Side-chain swaps in a minibinder against a bacterial CoA-binding domain-containing protein

Target sequence: MSNIARILQDSRIIAIVGMSDKPERASHEVADYLLRHGYRVLPVNPALAGRDVLGQRAYATLTQAAAAVAPARIDIVDCFRKPADILPIAEEAIAVKAGCLWLQLDVINEEAAQLARAAGLDVVMDHCTKIEHRKLAVAA

Starting minibinder: DEDDDDDELFEDYLDALELFEAVMSEPGEDDEIEFERRWWRRYLRELYEDFRRRRRARRRRRRRRR

In silico complex, binder last:
Amino acid sequence: MSNIARILQDSRIIAIVGMSDKPERASHEVADYLLRHGYRVLPVNPALAGRDVLGQRAYATLTQAAAAVAPARIDIVDCFRKPADILPIAEEAIAVKAGCLWLQLDVINEEAAQLARAAGLDVVMDHCTKIEHRKLAVAA
Amino acid sequence: DEDDDDDELFEDYLDALELFEAVMSEPGEDDEIEFERRWWRRYLRELYEDFRRRRRARRRRRRRRR
Repeated sequence: MSNIARILQDSRIIAIVGMSDKPERASHEVADYLLRHGYRVLPVNPALAGRDVLGQRAYATLTQAAAAVAPARIDIVDCFRKPADILPIAEEAIAVKAGCLWLQLDVINEEAAQLARAAGLDVVMDHCTKIEHRKLAVAA
Repeated sequence: DEDDDDDELFEDYLDALELFEAVMSEPGEDDEIEFERRWWRRYLRELYEDFRRRRRARRRRRRRRR
């Protein structure tokens, strides 16, 4: 079983950093899929804080989202932000002791990945949580 | 009756194309919309390749086309 498959199979709570309330946006498409497949989804975007998106309360920061589910942890921090914005997100994911830093399609940041790995997090880059989850369903 | 009629397998790809068209139709070229366009181009490619892989696997089983 691949590391990606293990991460997805073992995870329950996924934070979507860069969440949008527009249905045609990548983050909205992926969040909807993950909700339909049994994950708890925590939308994170300062612009949406306090609102509901896909029936889920949105948080301004990853720290606030983590507090909302404590003592459970955020298993995956699913990042829909450009590479230049990733390092602060990685630092916050480390601070809340998330399980995995996951960078979406076409998002690569080696500095952030090295920091997260050194702190004990799993790191996935340049992959889509929805696409990889679909691969597990086909294999089953 | 179509032999390789897998309209349902291709339907997810077609639905994704409609959302992609919506993103491509938005005005502007700021960093946010360009990030979305890159993500959707990559997502469509991944989805199409997944569809092709599933189609090859089903054809090799052949039980569904007797």

All structures and binding effects described here were inferred by computation, not observed.

Step 1. A variant with tyrosine in place of Asp31, leucine in place of Phe35, valine in place of Glu36 and glutamate in place of Arg53 was predicted to be a far weaker binder than the starting design, which remained the incumbent. In the second helix, Asp31 had paired with target Lys82, Phe35 had rested against target Phe80, Arg81, Lys82 and Val107, and Glu36 had hydrogen-bonded to the backbone of target Ala26. The binder shifted position, and no replacement held a contact.

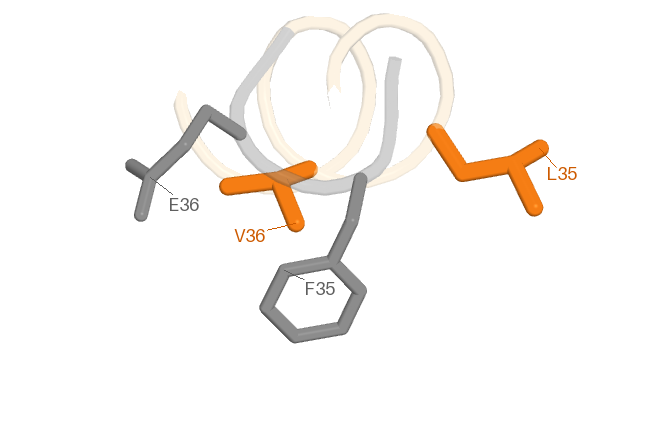
Leucine for Phe35 and valine for Glu36, with the old binder overlaid on the new pose (old side chains gray, new orange, target residues blue where close enough to draw, here none). Throughout, dashed lines are the polar contacts of just the one model drawn; the text follows the consensus of the predictions, so the two can differ.

Step 2. With valine in place of Glu36 and proline in place of Arg54, the modelled complex was much less stable. No reliable placement emerged. Valine cannot reproduce the glutamate's hydrogen bond and proline tends to break helices, so either could have been responsible.

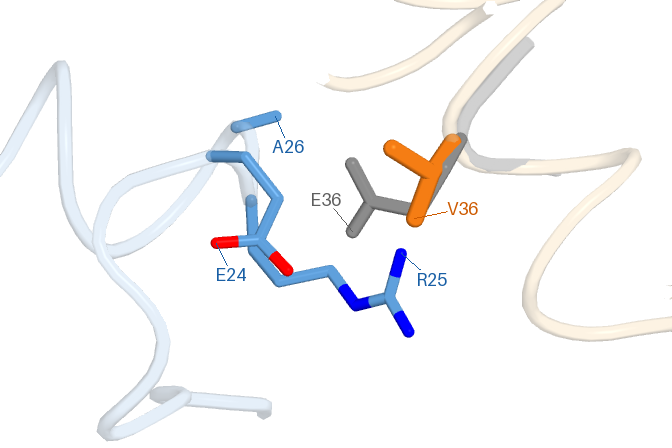
Valine for Glu36, with target Glu24, Arg25 and Ala26.

Step 3. Aspartate in place of Glu26, alanine in place of Glu32, and histidine in place of both Asp50 and Arg54 brought a predicted gain in affinity. Asp26, in the binder's loop, kept the salt bridge to target Arg25 without crowding the like-charged target Glu24. His50 hydrogen-bonded to target Arg134 and lay against target Lys135 and Val138, while His54 removed a positive charge near that arginine. Ala32 made no lasting contact. Reduced repulsion and added packing may both have helped, and this variant became the incumbent.

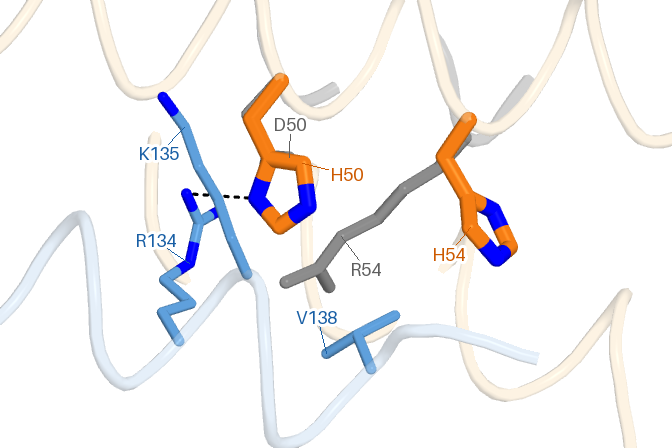
Histidine for Asp50 and Arg54, with target Arg134, Lys135 and Val138.

Step 4. Methionine in place of Asp5, with phenylalanine in place of Trp39, gave weaker computed binding. Position 5, in the first helix, touched target Val138 either way. Trp39 had filled a largely nonpolar site formed by target Ala26, Val30, Phe80 and Leu105, and hydrogen-bonded to target Gln104. The smaller ring, lacking the indole NH, reached target Cys128 but lost Val30, Phe80 and the bond, probably the costlier change.

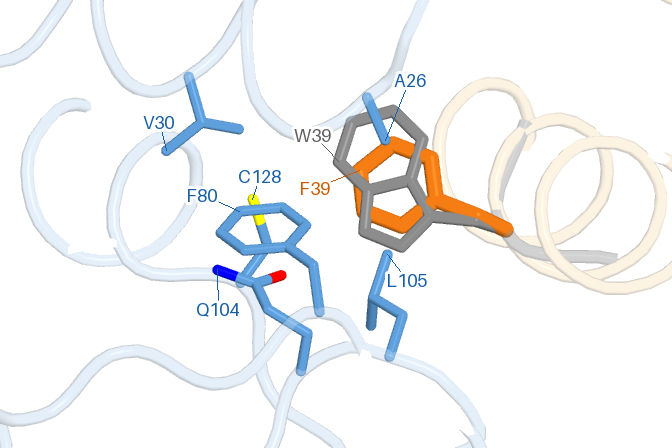
Phenylalanine for Trp39, with target Ala26, Val30, Phe80, Gln104, Leu105 and Cys128.

Step 5. With glycine in place of Phe35 and tyrosine in place of Arg53, the predicted interaction lost strength. Glycine gave up the packing against target Phe80, Arg81 and Val107, and may have loosened the helix. Tyr53 removed a like charge near target Lys135 but made no lasting contact.

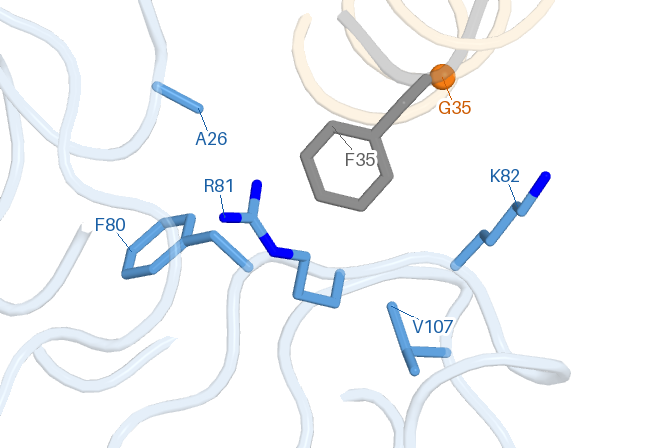
Glycine for Phe35, with target Phe80, Arg81, Lys82 and Val107.

Step 6. The variant with tyrosine in place of Asp5 and methionine in place of Glu36 was a much weaker binder than the incumbent in the prediction. Met36 still touched target Arg25 but lost the hydrogen bond to the target backbone. Tyr5 traded contact with target Val138 for a bond to the backbone of target Arg134, while binder Leu9, Leu47 and His50 lost contacts with that same target helix.

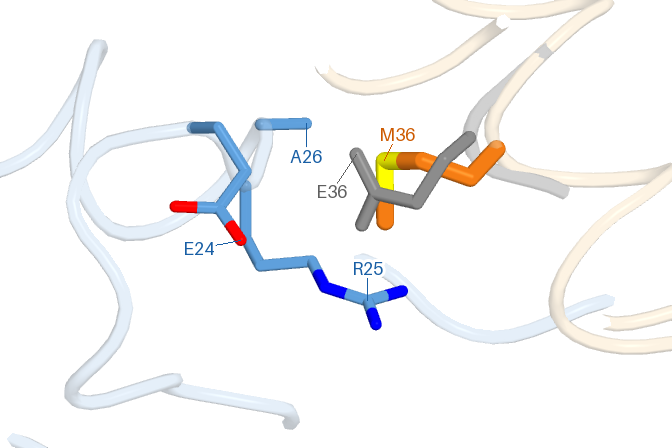
Methionine for Glu36, with target Glu24, Arg25 and Ala26.

Step 7. With methionine in place of Ile33, phenylalanine in place of Trp39, serine in place of Arg42 and phenylalanine in place of His54, the complex was computed to be less stable. Phe39 again fell short of target Val30 and Phe80, and Ser42 forfeited salt bridges to target Asp106 and Asp126. Contacts at positions 33 and 54 were unchanged. The resemblance to step 4 pointed toward the missing tryptophan.

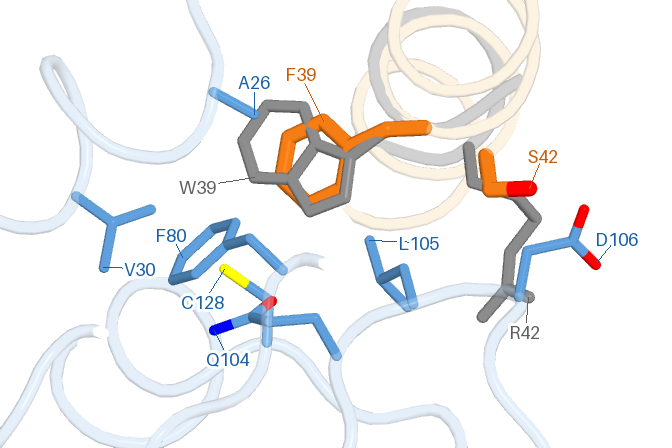
Phenylalanine for Trp39 and serine for Arg42, with target Val30, Phe80, Gln104, Leu105 and Asp106.

Step 8. Lysine in place of Leu9 and glycine in place of Val23 caused a large loss in predicted affinity. These first-helix residues had packed against target Val138 and Glu24, respectively. Lys9 made no lasting contact, perhaps repelled by target Arg134, and Gly23 only grazed Glu24. Binder Tyr43 also lost its hold on target Glu29.

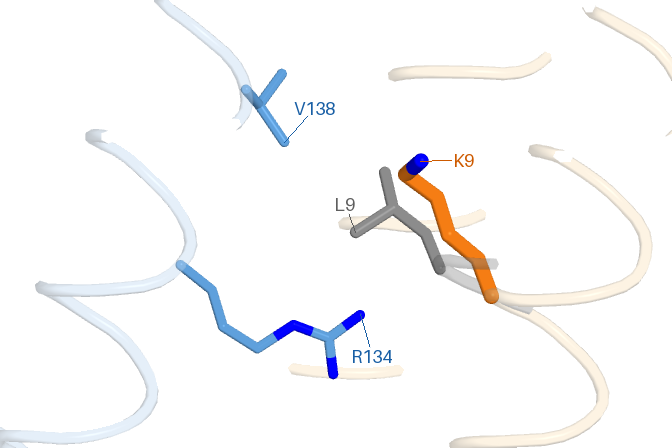
Lysine for Leu9, with target Arg134 and Val138.

Step 9. For serine in place of Ala22, arginine in place of Glu36, phenylalanine in place of Tyr43 and isoleucine in place of Leu47, computed binding was far weaker. The binder settled elsewhere, with positions 36, 43 and 47 disengaged and Ser22 bonding to target Arg134 through the backbone. Phenylalanine lacks the hydroxyl with which Tyr43 had bonded to target Glu29 and Lys130, and Arg36 reversed a charge beside target Arg25; either might have dislodged it.

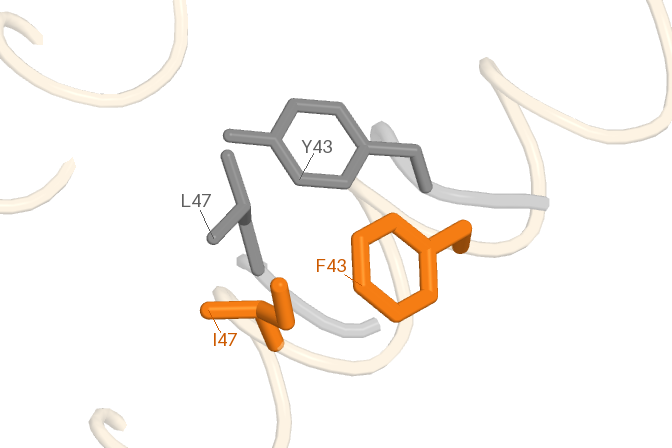
Phenylalanine for Tyr43 and isoleucine for Leu47, with the old binder overlaid on the new pose.

Step 10. With lysine in place of Leu19, tyrosine in place of both Glu36 and Arg42, and histidine in place of Tyr43, the modelled interaction lost much of its strength. The binding position changed again. Lys19 only brushed target Glu24, where leucine had packed, and the other replacements held no contact. The damage could not be assigned to one swap.

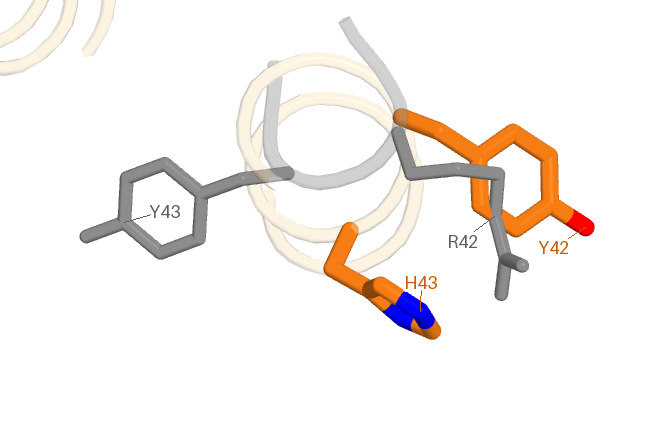
Histidine for Tyr43 and tyrosine for Arg42, with the old binder overlaid on the new pose.

Step 11. The variant with arginine in place of Asp15 and phenylalanine in place of Trp40 was predicted to be a stronger binder than the incumbent, and succeeded it. Trp40 had hydrogen-bonded to the backbone of target Glu24; Phe40 instead lay against target Arg25 and Ala26, where the smaller ring may have fitted better. Arg15 made no lasting contact in this model, though binder Asp12 gained a salt bridge to target Lys130. Neither swap was tested alone.

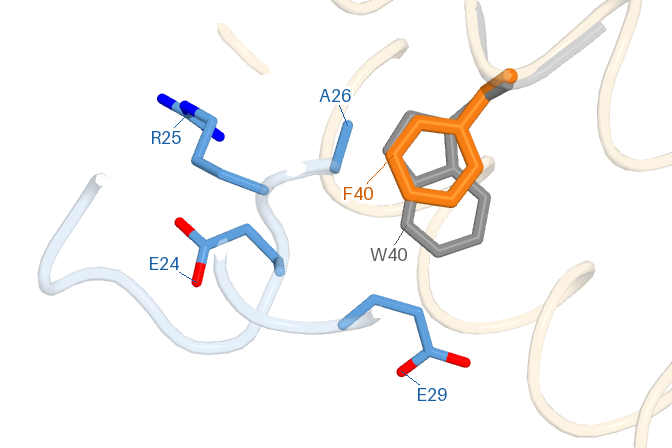
Phenylalanine for Trp40, with target Glu24, Arg25, Ala26 and Glu29.

Step 12. With phenylalanine in place of Leu19, glutamine in place of Arg38, valine in place of Tyr43 and leucine in place of Glu46, the predicted complex was far less stable. Val43 still touched target Leu105 and Ile131 but could not bond to target Glu29 or Lys130. Extra packing by Phe19 on target Pro23 and Leu46 on target Leu105 apparently did not compensate. Position 38 stayed marginal.

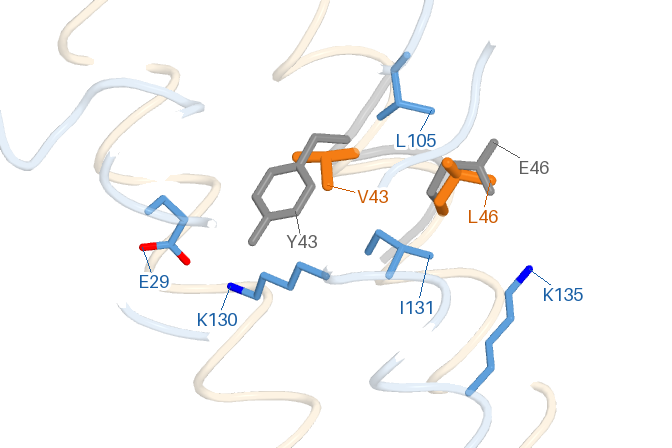
Valine for Tyr43 and leucine for Glu46, with target Glu29, Leu105, Lys130 and Ile131.

Step 13. Isoleucine in place of Asp12, phenylalanine in place of Ala22, glutamine in place of Glu36 and glutamate in place of Leu47 produced a steep fall in modelled affinity. Gln36 preserved the glutamate's contacts, and Glu47 gained a salt bridge to target Arg134. However, Ile12 lost the salt bridges to target Lys130 and Arg134, and Phe22 lost touch with target Glu24, suggesting that the trouble lay in the binder's first helix.

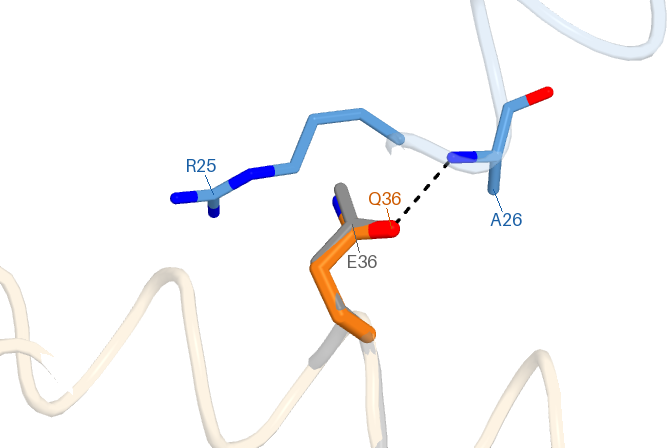
Glutamine for Glu36, with target Arg25 and Ala26.

Step 14. Phenylalanine in place of Leu9, isoleucine in place of Leu19, glutamate in place of Tyr43 and methionine in place of Glu46 gave much weaker computed binding. The variant could not be placed with confidence, so its contacts offered no explanation. Replacing the tyrosine ring with an acid near target Glu29 was one plausible cause.

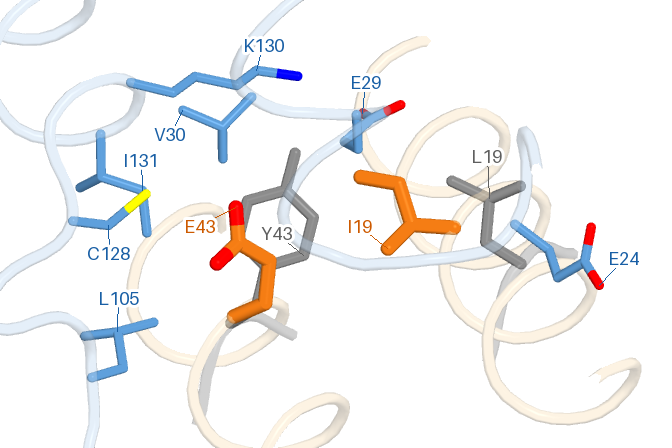
Glutamate for Tyr43 and isoleucine for Leu19, overlaid on the earlier pose, with target Glu24, Glu29, Lys130 and Ile131.

Step 15. With alanine in place of Glu8, glutamate in place of Asp26, aspartate in place of Glu46 and lysine in place of Arg61, the predicted interaction roughly kept its strength, and the incumbent stood. Asp46 still touched target Ile131, and position 61 remained off the interface. Ala8 lost a backbone hydrogen bond to target Arg134 and Glu26 again approached target Glu24, at no evident net cost.

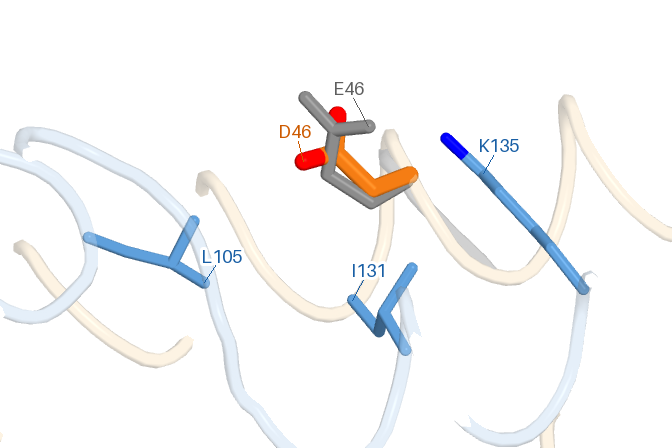
Aspartate for Glu46, with target Leu105, Ile131 and Lys135.

Step 16. The variant with isoleucine in place of Glu8 and methionine in place of Ile33 was computed to be a stronger binder, and became the incumbent. Ile8 exchanged the backbone hydrogen bond for packing against target Arg134, and Met33 settled against target Arg25, which isoleucine had only grazed. Arginine's hydrocarbon stem can support nonpolar neighbours, which may explain the pair's benefit.

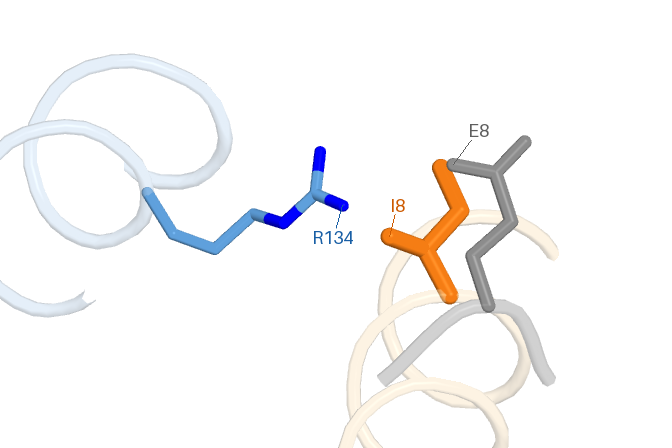
Isoleucine for Glu8, with target Arg134.

Step 17. With alanine in place of both Ile8 and Leu47, isoleucine in place of Asp12 and glycine in place of Ala22, the modelled complex was much less stable. The shortened side chains at 8, 22 and 47 lost target Arg134, Glu24 and Ile131, respectively. Ile12 packed on Arg134 but, as in step 13, sacrificed the aspartate's salt bridges, a likely contributor.

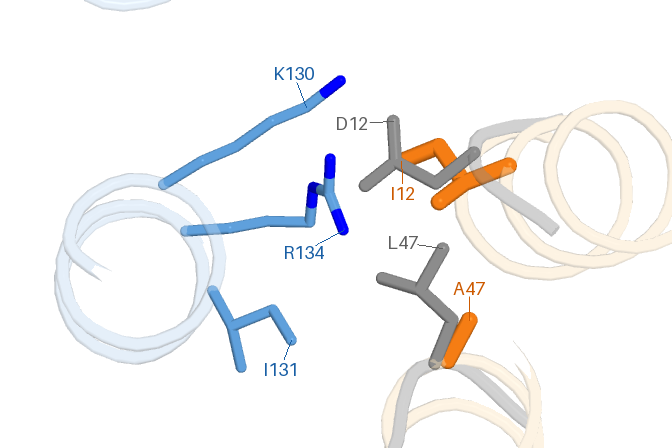
Isoleucine for Asp12 and alanine for Leu47, with target Lys130, Ile131 and Arg134.

Step 18. Threonine in place of Ile8 and phenylalanine in place of Leu47 led to a large predicted loss in affinity. Thr8 only skimmed target Arg134 and Phe47 only skimmed target Ile131, while binder Asp5, Leu9 and Asp12 also lost contacts. The bulky ring may have disturbed the seating of the first helix, although its effect was not isolated.

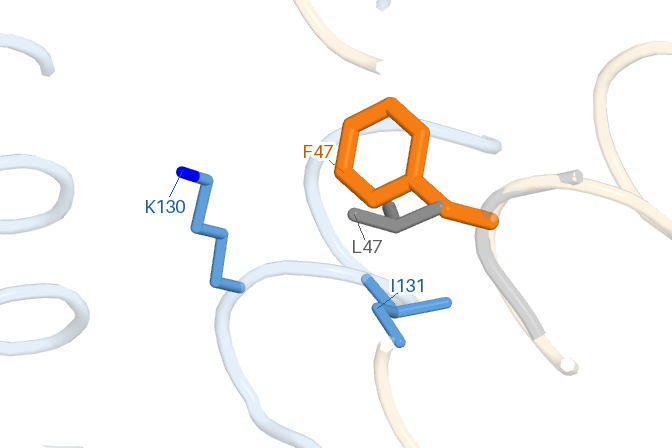
Phenylalanine for Leu47, with target Lys130 and Ile131.

Step 19. For serine in place of Arg42 and asparagine in place of Leu47, computed binding was essentially unaltered, and the incumbent was retained. Ser42 still touched target Leu105 but lost the salt bridge to target Asp126, and Asn47 only brushed target Lys130 and Ile131. Neither that bridge nor close packing at position 47 therefore seemed essential.

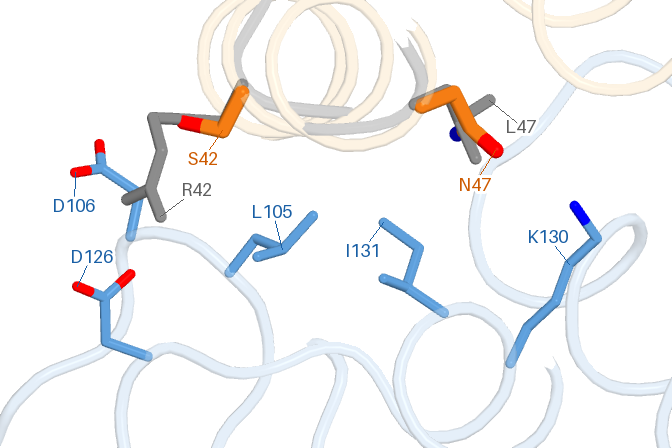
Serine for Arg42 and asparagine for Leu47, with target Leu105, Asp126, Lys130 and Ile131.

The best design came from step 16 and carried the swaps of steps 3, 11 and 16. It was predicted to bind far better than the starting design, through a confidently modelled interface in which Arg15 now paired with target Glu29.

Final minibinder: DEDDDDDILFEDYLRALELFEAVMSDPGEDDAMEFERRWFRRYLRELYEHFRRHRRARRRRRRRRR

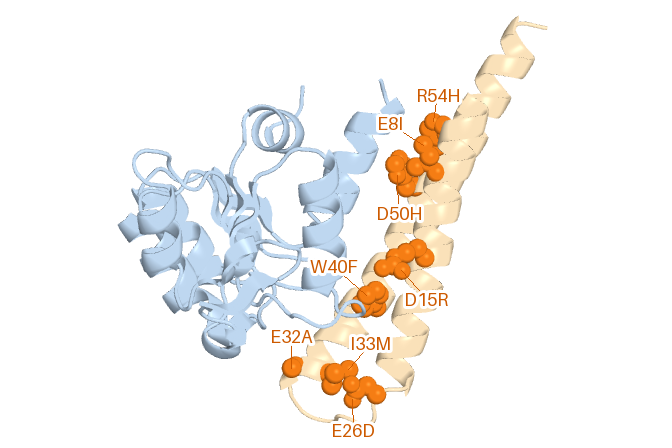
The final complex, with the target pale blue, the binder pale orange and side chains differing from the start as orange spheres.

The predictions favored an aromatic core on the binder's second helix: Phe35 against target Phe80 and Val107, Trp39 filling the nonpolar site and bonding to target Gln104, and Tyr43 packing on target Ile131 while bonding to target Lys130. They also favored acids facing the target's basic residues, with Asp12 at Lys130 and Arg134, and Asp26 and Glu36 at Arg25. Around these, the preferred designs had nonpolar Ile8 and Leu9 against target Arg134, Leu19 and Ala22 against target Glu24, Met33 and Phe40 against target Arg25, and histidines at 50 and 54.

Because swaps always came in groups, individual preferences remained inferences. Serine at 42, aspartate at 46 and asparagine at 47 appeared tolerated. The predictions argued against smaller side chains at 35 or 39, any tested replacement of Asp12, Glu36 or Tyr43, lysine at 9, and glycine or proline within the helices.